A surface that mixes charged and greasy side chains poses a double problem: a partner must cover the nonpolar patches while leaving each nearby charge with water or a suitable counterpart. The site studied here, on a bacterial IS200/IS605 family transposase, was such a surface, built from helices and adjoining strand. The binder was a nanobody, numbered sequentially along its chain. All structures and binding effects were predicted rather than measured, and they may be mistaken.

Target sequence: MRRSFTQLWVHCVWATWDRTPLLVSDGERAVYVAIPAKCDDLGCEPLAIGGIADHVHLVVRIPATLAVARLMKEVKGASSHLVTHQISSGDFFKWHGSYGALTVGKDSVNAVKAYIERQEEHHNAVTIVADWEQCGTNEE

Starting nanobody: QVQLVESGGGLVQAGGSLRLSCAASGSKRRIYYMGWYRQAPGKQRELVAAIILGTRLEYADSVKGRFTLSRDNAKNTVYLQMNSLKPEDTAVYYCNVMYYPDYWGQGTQVTVSS

Structure prediction before any mutation:
């Protein structure tokens, strides 16, 4: 059996509903566990996950057969379900419907990982990379 | 089922050090989250330190600079090096693996005397 050679990395970013600071305490932990686990189920390799209370970054290697929209639907669904049904006692948790996704070249993967792993520091020190913080529009 | 083996707790004088370890076995999928929580009498269980995806480290503010978490991914084992211990660090320390389903160790007592 032979397969095509692919190295496809995507940097995904998305926010909580209305940018409400919902990623706190056990809910934050649940999200950071559920998303990589779902990536694994989809045949992806999660490389880094991070964020602050109102948004999440993920850099992930994806198979050529997986649409980014499907990846996002699946990881948002799994994490939201875990928070609302397994961790939080009926507390509100909802993702915003949109997301940002950027391709990542091989030479940039480590820089994106490092950025994702230090999200609190970047936001506190105002050293954010604006193009990497685009979560999509929510004008509706 | 995931099984957790904890070791390294005990009694130590203030300013001393302890090293906790926790080995996980029996997981059918990759373990992406391992960490330590602690609970002092009359208080809620709180996060001490955790490692996500084998590289992302999170620490409680009260232990930053004094505690160091590391992981041996091949062995699914985490180590918590606790330096400059204070009486306020006295608690039962619990190893935690995977939020869903959550697995917890039996807990190990750390007592820091003045």
């Amino acid at each position: 059996m032979r397969r095509s050679f692919t190295q496809l990395w995507v940097h995904c970013v998305w926010a909580t509903w209305d940018r409400t600071p919902l990623l706190v305490s056990d809910g934050e932990r649940a999200v950071y566990v559920a998303i990589p686990a779902k990536c694994d189920d989809l045949g992806c390799e999660p490389l880094a996950i991070g964020g602050i209370a109102d948004h999440v970054h993920l850099v992930v290697r994806i198979p050529a057969t997986l649409a980014v929209a499907r990846l996002m639907k699946e990881v948002k669904g799994a994490s939201s379900h875990l928070v609302t049904h397994q961790i939080s006692s009926g507390d509100f948790f909802k993702w915003h419907g949109s997301y940002g996704a950027l391709t990542v070249g091989k030479d940039s993967v480590n820089a994106v990982k490092a950025y994702i792993e230090r999200q609190e520091e970047h936001h506190n020190a105002v050293t954010i990379v604006a193009d990497w913080e685009q979560c999509g529009t929510n004008e509706e | 089922q995931v099984q957790l083996v904890e070791s390294g707790g005990g009694l130590v004088q203030a300013g001393g050090s302890l090293r906790l370890s926790c080995a996980a076995s029996g997981s059918k999928r990759r373990i992406y989250y391992m960490g330590w929580y602690r609970q002092a009498p009359g208080k809620q269980r709180e996060l001490v330190a955790a490692i996500i995806l084998g590289t992302r480290l999170e620490y409680a503010d009260s232990v930053k600079g004094r505690f160091t978490l590391s992981r041996d991914n091949a062995k699914n084992t985490v180590y918590l090096q606790m330096n400059s211990l204070k009486p306020e660090d006295t608690a039962v320390y619990y190893c935690n693996v995977m939020y869903y389903p959550d697995y917890w160790g039996q807990g190990t007592q750390v007592t820091v005397s003045s």

In the starting model, the binder's CDR1 lay against the target helix that carries V33, P36, D40 and D41. CDR2 reached the strand running from P46 to I49, while CDR3 approached the target's R29, L82 and Q86. Both chains had an R29 and a Y32. Each variant was made from the working design, the best obtained up to that point, and compared with it.

Following Y100I and P101G in CDR3, the binder was predicted to bind more tightly, and this variant became the working design. The tyrosine had rested against the target's L82 and Q86, whereas the isoleucine found no lasting partner; position 101 had none before or after. New contacts arose elsewhere, from the binder's R29 to the backbone of target A37, its Y32 to V33, and its R56 to E117. A more flexible loop may have let the binder settle better, but the two replacements could not be judged separately.

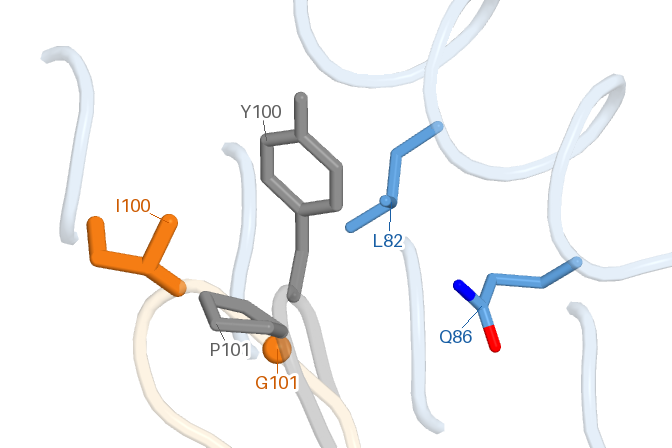
Y100I and P101G near target L82 and Q86, with old side chains in gray, new ones in orange and target residues in blue. These views use one predicted model apiece and draw its polar contacts as dashes; the text counts only contacts that most of the models share.

Once R29Y in CDR1 and R56L and E58V in CDR2 were introduced, the modelled interaction weakened greatly, and the variant was discarded. The binder's R29 had formed a salt bridge with target D41 and a hydrogen bond to the A37 backbone. Its R56 had lain against the target's Y32 and E117 and hydrogen-bonded to the I49 backbone. The variant could not be placed reliably, so any relief from removing E58, which sat near the like-charged target E28, was hidden by the overall loss.

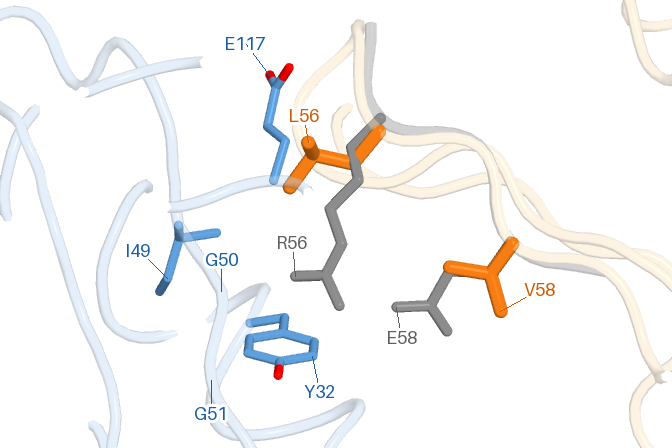
R56L and E58V, laid onto the earlier design's pose, beside target Y32, I49, G50, G51 and E117.

With R30K in place in CDR1, the binder appeared in the prediction to underperform the working design, so the replacement was not kept. The arginine had made a salt bridge with target D40, which the lysine only grazed, and the binder's Y32 lost touch with V33. Lysine preserves the charge, but its shorter reach and lack of a broad guanidinium group probably made it a poorer partner for this carboxylate.

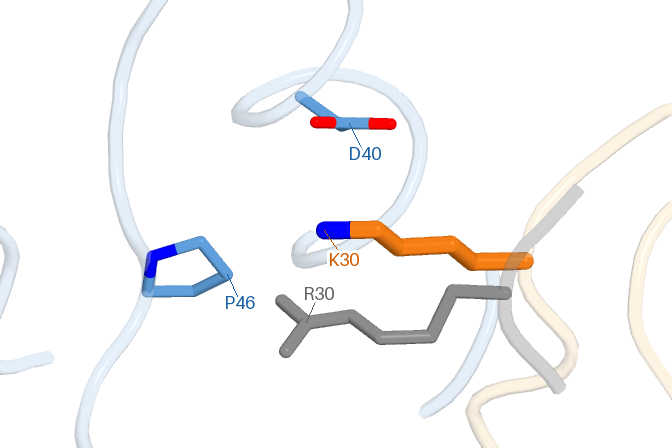
R30K beside target D40 and P46.

The N96F variant showed poorer predicted binding and was set aside. This CDR3 asparagine had hydrogen-bonded to the target's R29, and the phenylalanine merely leaned against it. An aromatic ring can pair favorably with arginine, but here it seemed an inadequate substitute for an amide oxygen that accepts a hydrogen bond.

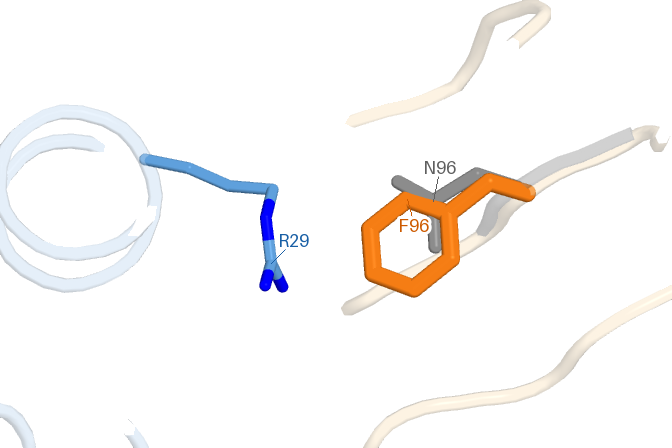
N96F beside target R29.

Following R30L in CDR1 and D102Q in CDR3, the binder was expected to bind far less tightly, and the working design stood. The binder's R30 had paired with target D40, and its D102 with target R29. Both replacements removed a charge from a salt bridge, and no dependable binding arrangement emerged. Lost charge complementarity was the likely cause, though its division between the two positions was unknown.

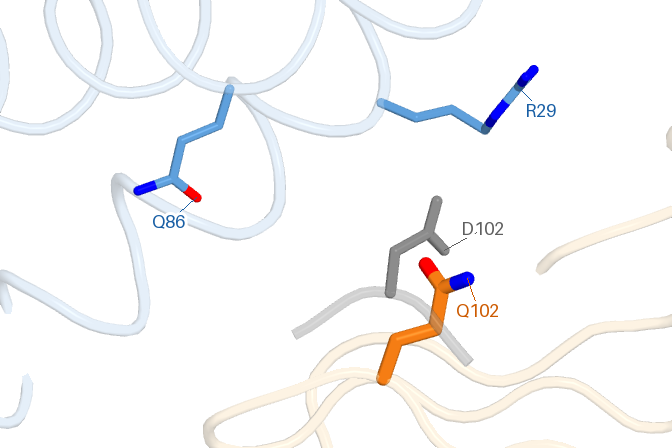
D102Q near target R29 and Q86.

Once Y32M and Y33E were introduced into CDR1, the computed interaction weakened sharply, and neither was retained. The binder's Y32 had covered the target's V33, P36, A37 and D40, also hydrogen-bonding to D40, while its Y33 had rested on target R29 and V33. The variant's position on the target was uncertain. Glutamate might have been attracted to the target arginine, but the joint loss of two broad rings plausibly left the helix poorly covered.

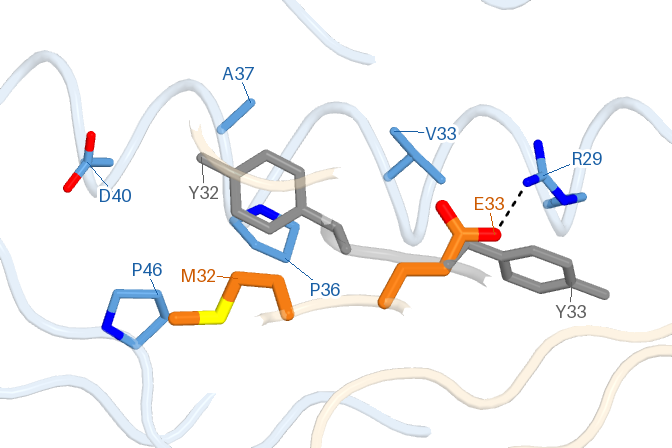
Y32M and Y33E with target R29, V33, P36, A37, D40 and P46.

With R30K in CDR1 and G54Y and T55S in CDR2, the binder was predicted to outbind the working design, and all three were carried forward. The threonine had hydrogen-bonded to target E117, and the serine reached K113 as well. Position 54 had no persistent contact as either residue, although the neighboring L53 gained one with target L47. The lysine again gave up the salt bridge to D40, while the binder's Y32 left V33 and its M98 left L82. Since R30K alone had been unfavorable, the benefit probably came from one or both CDR2 replacements.

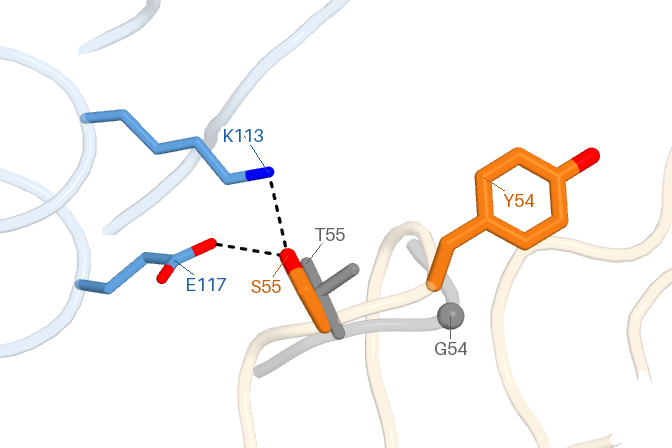
T55S and G54Y near target K113 and E117.

The variant combining Y33R in CDR1, I52L in CDR2 and G101P in CDR3 showed poorer computed binding and was dropped. Arginine at 33 lost the tyrosine's contact with target V33 and brought a positive charge close to target R29. Leucine at 52 still met the target's Y32, and proline gave up the glycine's faint contact with Q86. The binder shifted, drawing its L53 away from target P36, P46 and L47. Repulsion between the arginines was a reasonable suspect, but no replacement was isolated.

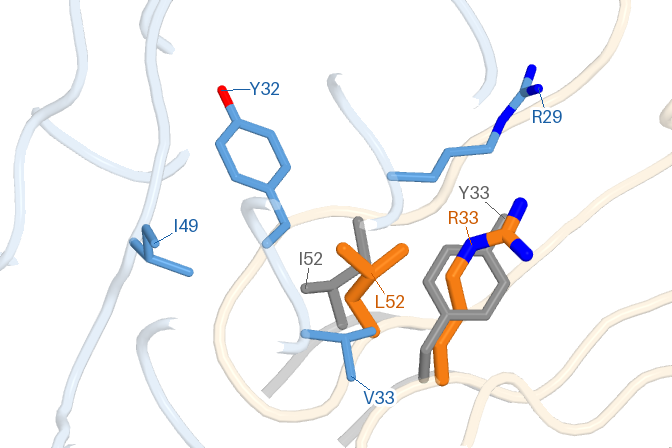
Y33R and I52L with target R29, Y32, V33 and I49.

Following I100M in CDR3, the binder was predicted to grip the target more tightly, and the methionine entered the working design. In the preceding model, the isoleucine's backbone had hydrogen-bonded to target Q86, whereas the methionine only brushed V33. A flexible, unbranched side chain may have been easier to accommodate, but the contacts did not account for the gain.

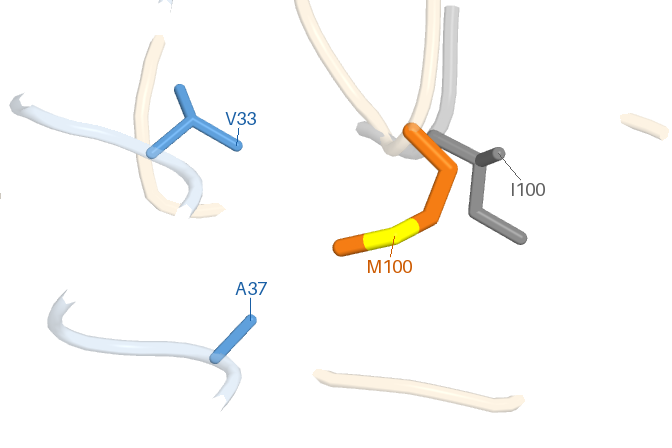
I100M near target V33 and A37.

Once Y33R in CDR1 and L53V in CDR2 were introduced, the predicted interaction weakened, and the pair was rejected. The arginine again lost V33 and approached the like-charged target R29. The leucine had nestled among target P36, P46, L47, A48 and I49, none of which the shorter valine held. The binder's S55 lost its bonds to K113 and E117, and its R56 left the target's Y32. New contacts, from binder Y32 to V33 and A37 and from binder Y54 to P36, evidently did not compensate. Either replacement could have been responsible.

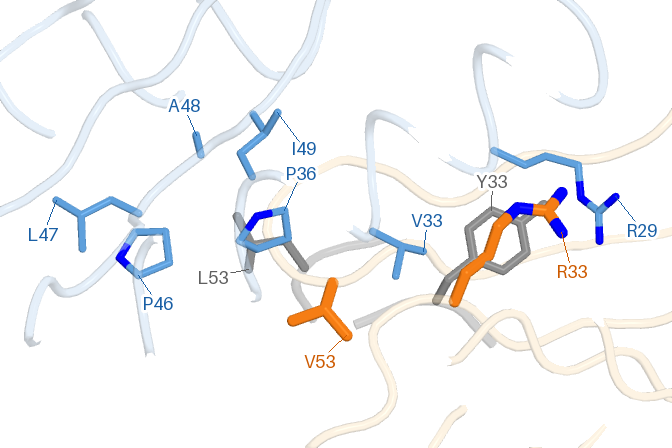
L53V and Y33R with target R29, V33, P36 and P46 to I49.

With Y99N in place in CDR3, the binder appeared in the model to outbind the working design, and the replacement was adopted. The tyrosine had touched target A30 and V33 at the start but by now had no regular partner, and the asparagine just skimmed V33. Exchanging an idle ring for a small polar group may have suited the loop, although no strong new contact explained the result.

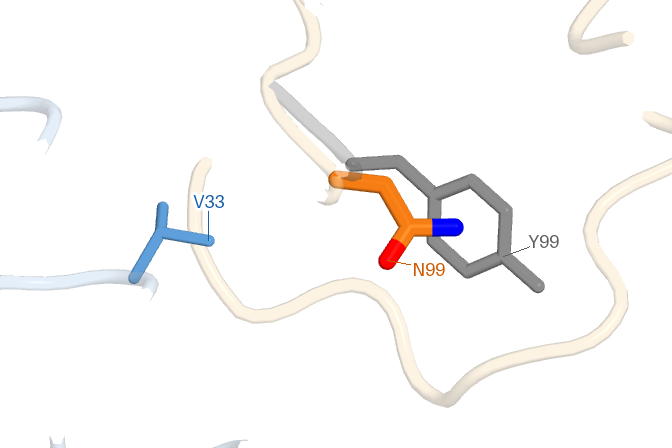
Y99N near target V33.

The L53W variant showed poorer predicted binding, so CDR2 kept its leucine. Tryptophan held none of the leucine's contacts with target P36 and P46 to I49. The binder's K30 gained a salt bridge with D40, and its Y32 moved from D40 toward V33 and A37, while its R56 lost contact with E117. Taken with the valine variant, this suggested a hydrophobic niche that selected for size and shape.

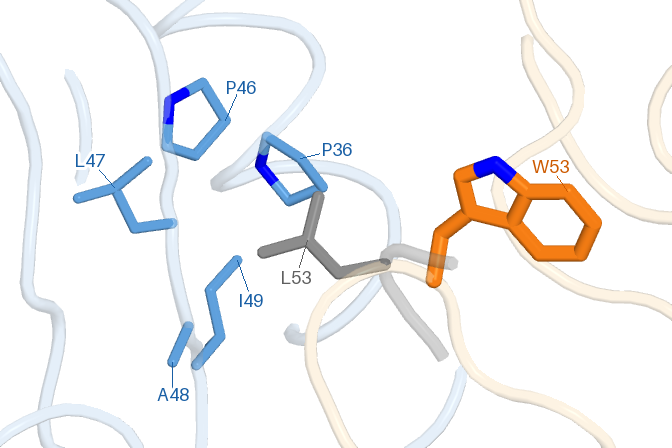
L53W beside target P36 and P46 to I49.

Following Y32D in CDR1, R56I in CDR2 and D102L in CDR3, the binder was expected to bind much less tightly, and the variant was abandoned. No trustworthy model of the complex was obtained. Aspartate put a negative charge where tyrosine had met target P36 and hydrogen-bonded to D40. Isoleucine could not reproduce the arginine's hydrogen bonds to the target's Y32 and I49 backbone, and leucine could not form a salt bridge with target R29. Any of these might have contributed.

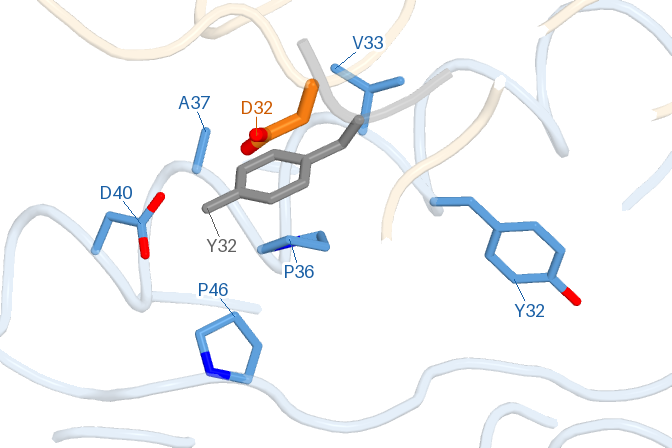
Y32D with target Y32, V33, P36, A37, D40 and P46.

Once Y32R alone was introduced into CDR1, the modelled interaction weakened greatly, and the tyrosine was retained. The arginine formed a salt bridge with target D40 and touched P46, but abandoned P36. Complementary charge was therefore not enough. Together with the methionine and aspartate variants, this suggested that the site favored a flat ring against the proline, with a hydroxyl for D40.

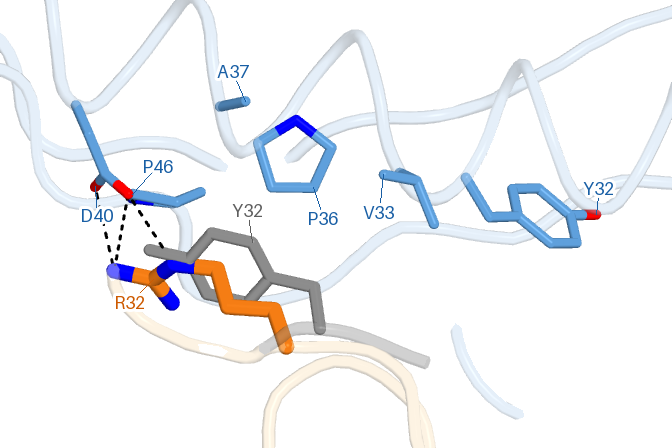
Y32R with target Y32, V33, P36, A37, D40 and P46.

With R56F in place in CDR2, the binder was predicted roughly to match the working design, which stayed unchanged. Phenylalanine gave up the arginine's hydrogen bonds to the target's Y32 and I49 backbone, but still lay against target Y32 and E117 and also reached G50. The binder's L53 lost contact with P36. A large, flat group apparently could offset the missing polar bonds.

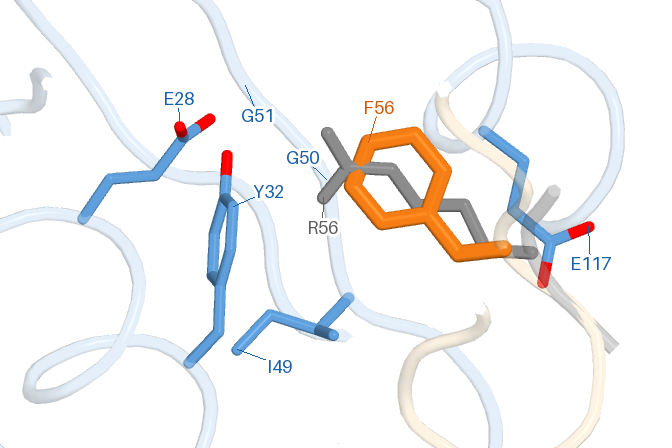
R56F with target E28, Y32, I49, G50, G51 and E117.

The best design overall was the one completed by Y99N, differing from the start by R30K, G54Y, T55S, Y99N, Y100M and P101G. Its predicted binding was far better than the starting nanobody's, and its interface was modelled with confidence. In that model, the binder's M98 rested on target R29, A30 and V33, and its M100 on L82.

Final nanobody: QVQLVESGGGLVQAGGSLRLSCAASGSKRKIYYMGWYRQAPGKQRELVAAIILYSRLEYADSVKGRFTLSRDNAKNTVYLQMNSLKPEDTAVYYCNVMNMGDYWGQGTQVTVSS

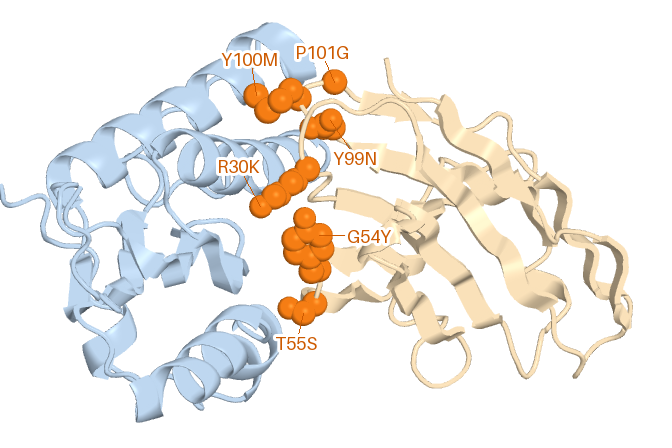
The final complex, with the target in pale blue, the binder in pale orange and side chains that differ from the start as orange spheres.

For this target, the predictions favored shape-matched nonpolar contacts bordered by complementary polar groups. The clearest preferences in the binder were tyrosine at 32 against target P36 and D40, leucine at 53 between P36 and the strand, and hydrogen-bonding asparagine at 96 beside target R29. Position 56 accepted arginine or phenylalanine, and CDR3 did better with asparagine at 99 and methionine at 100. Evidence from combined replacements, which was less certain, supported arginine at 29 for target D41, tyrosine at 33 over V33, serine at 55 for K113 and E117, and aspartate at 102 for target R29. The predictions argued against placing positive charge beside that target arginine, stripping several salt bridges at once, resizing the leucine at 53, or trading the ring at 32 for a charge, even a complementary one.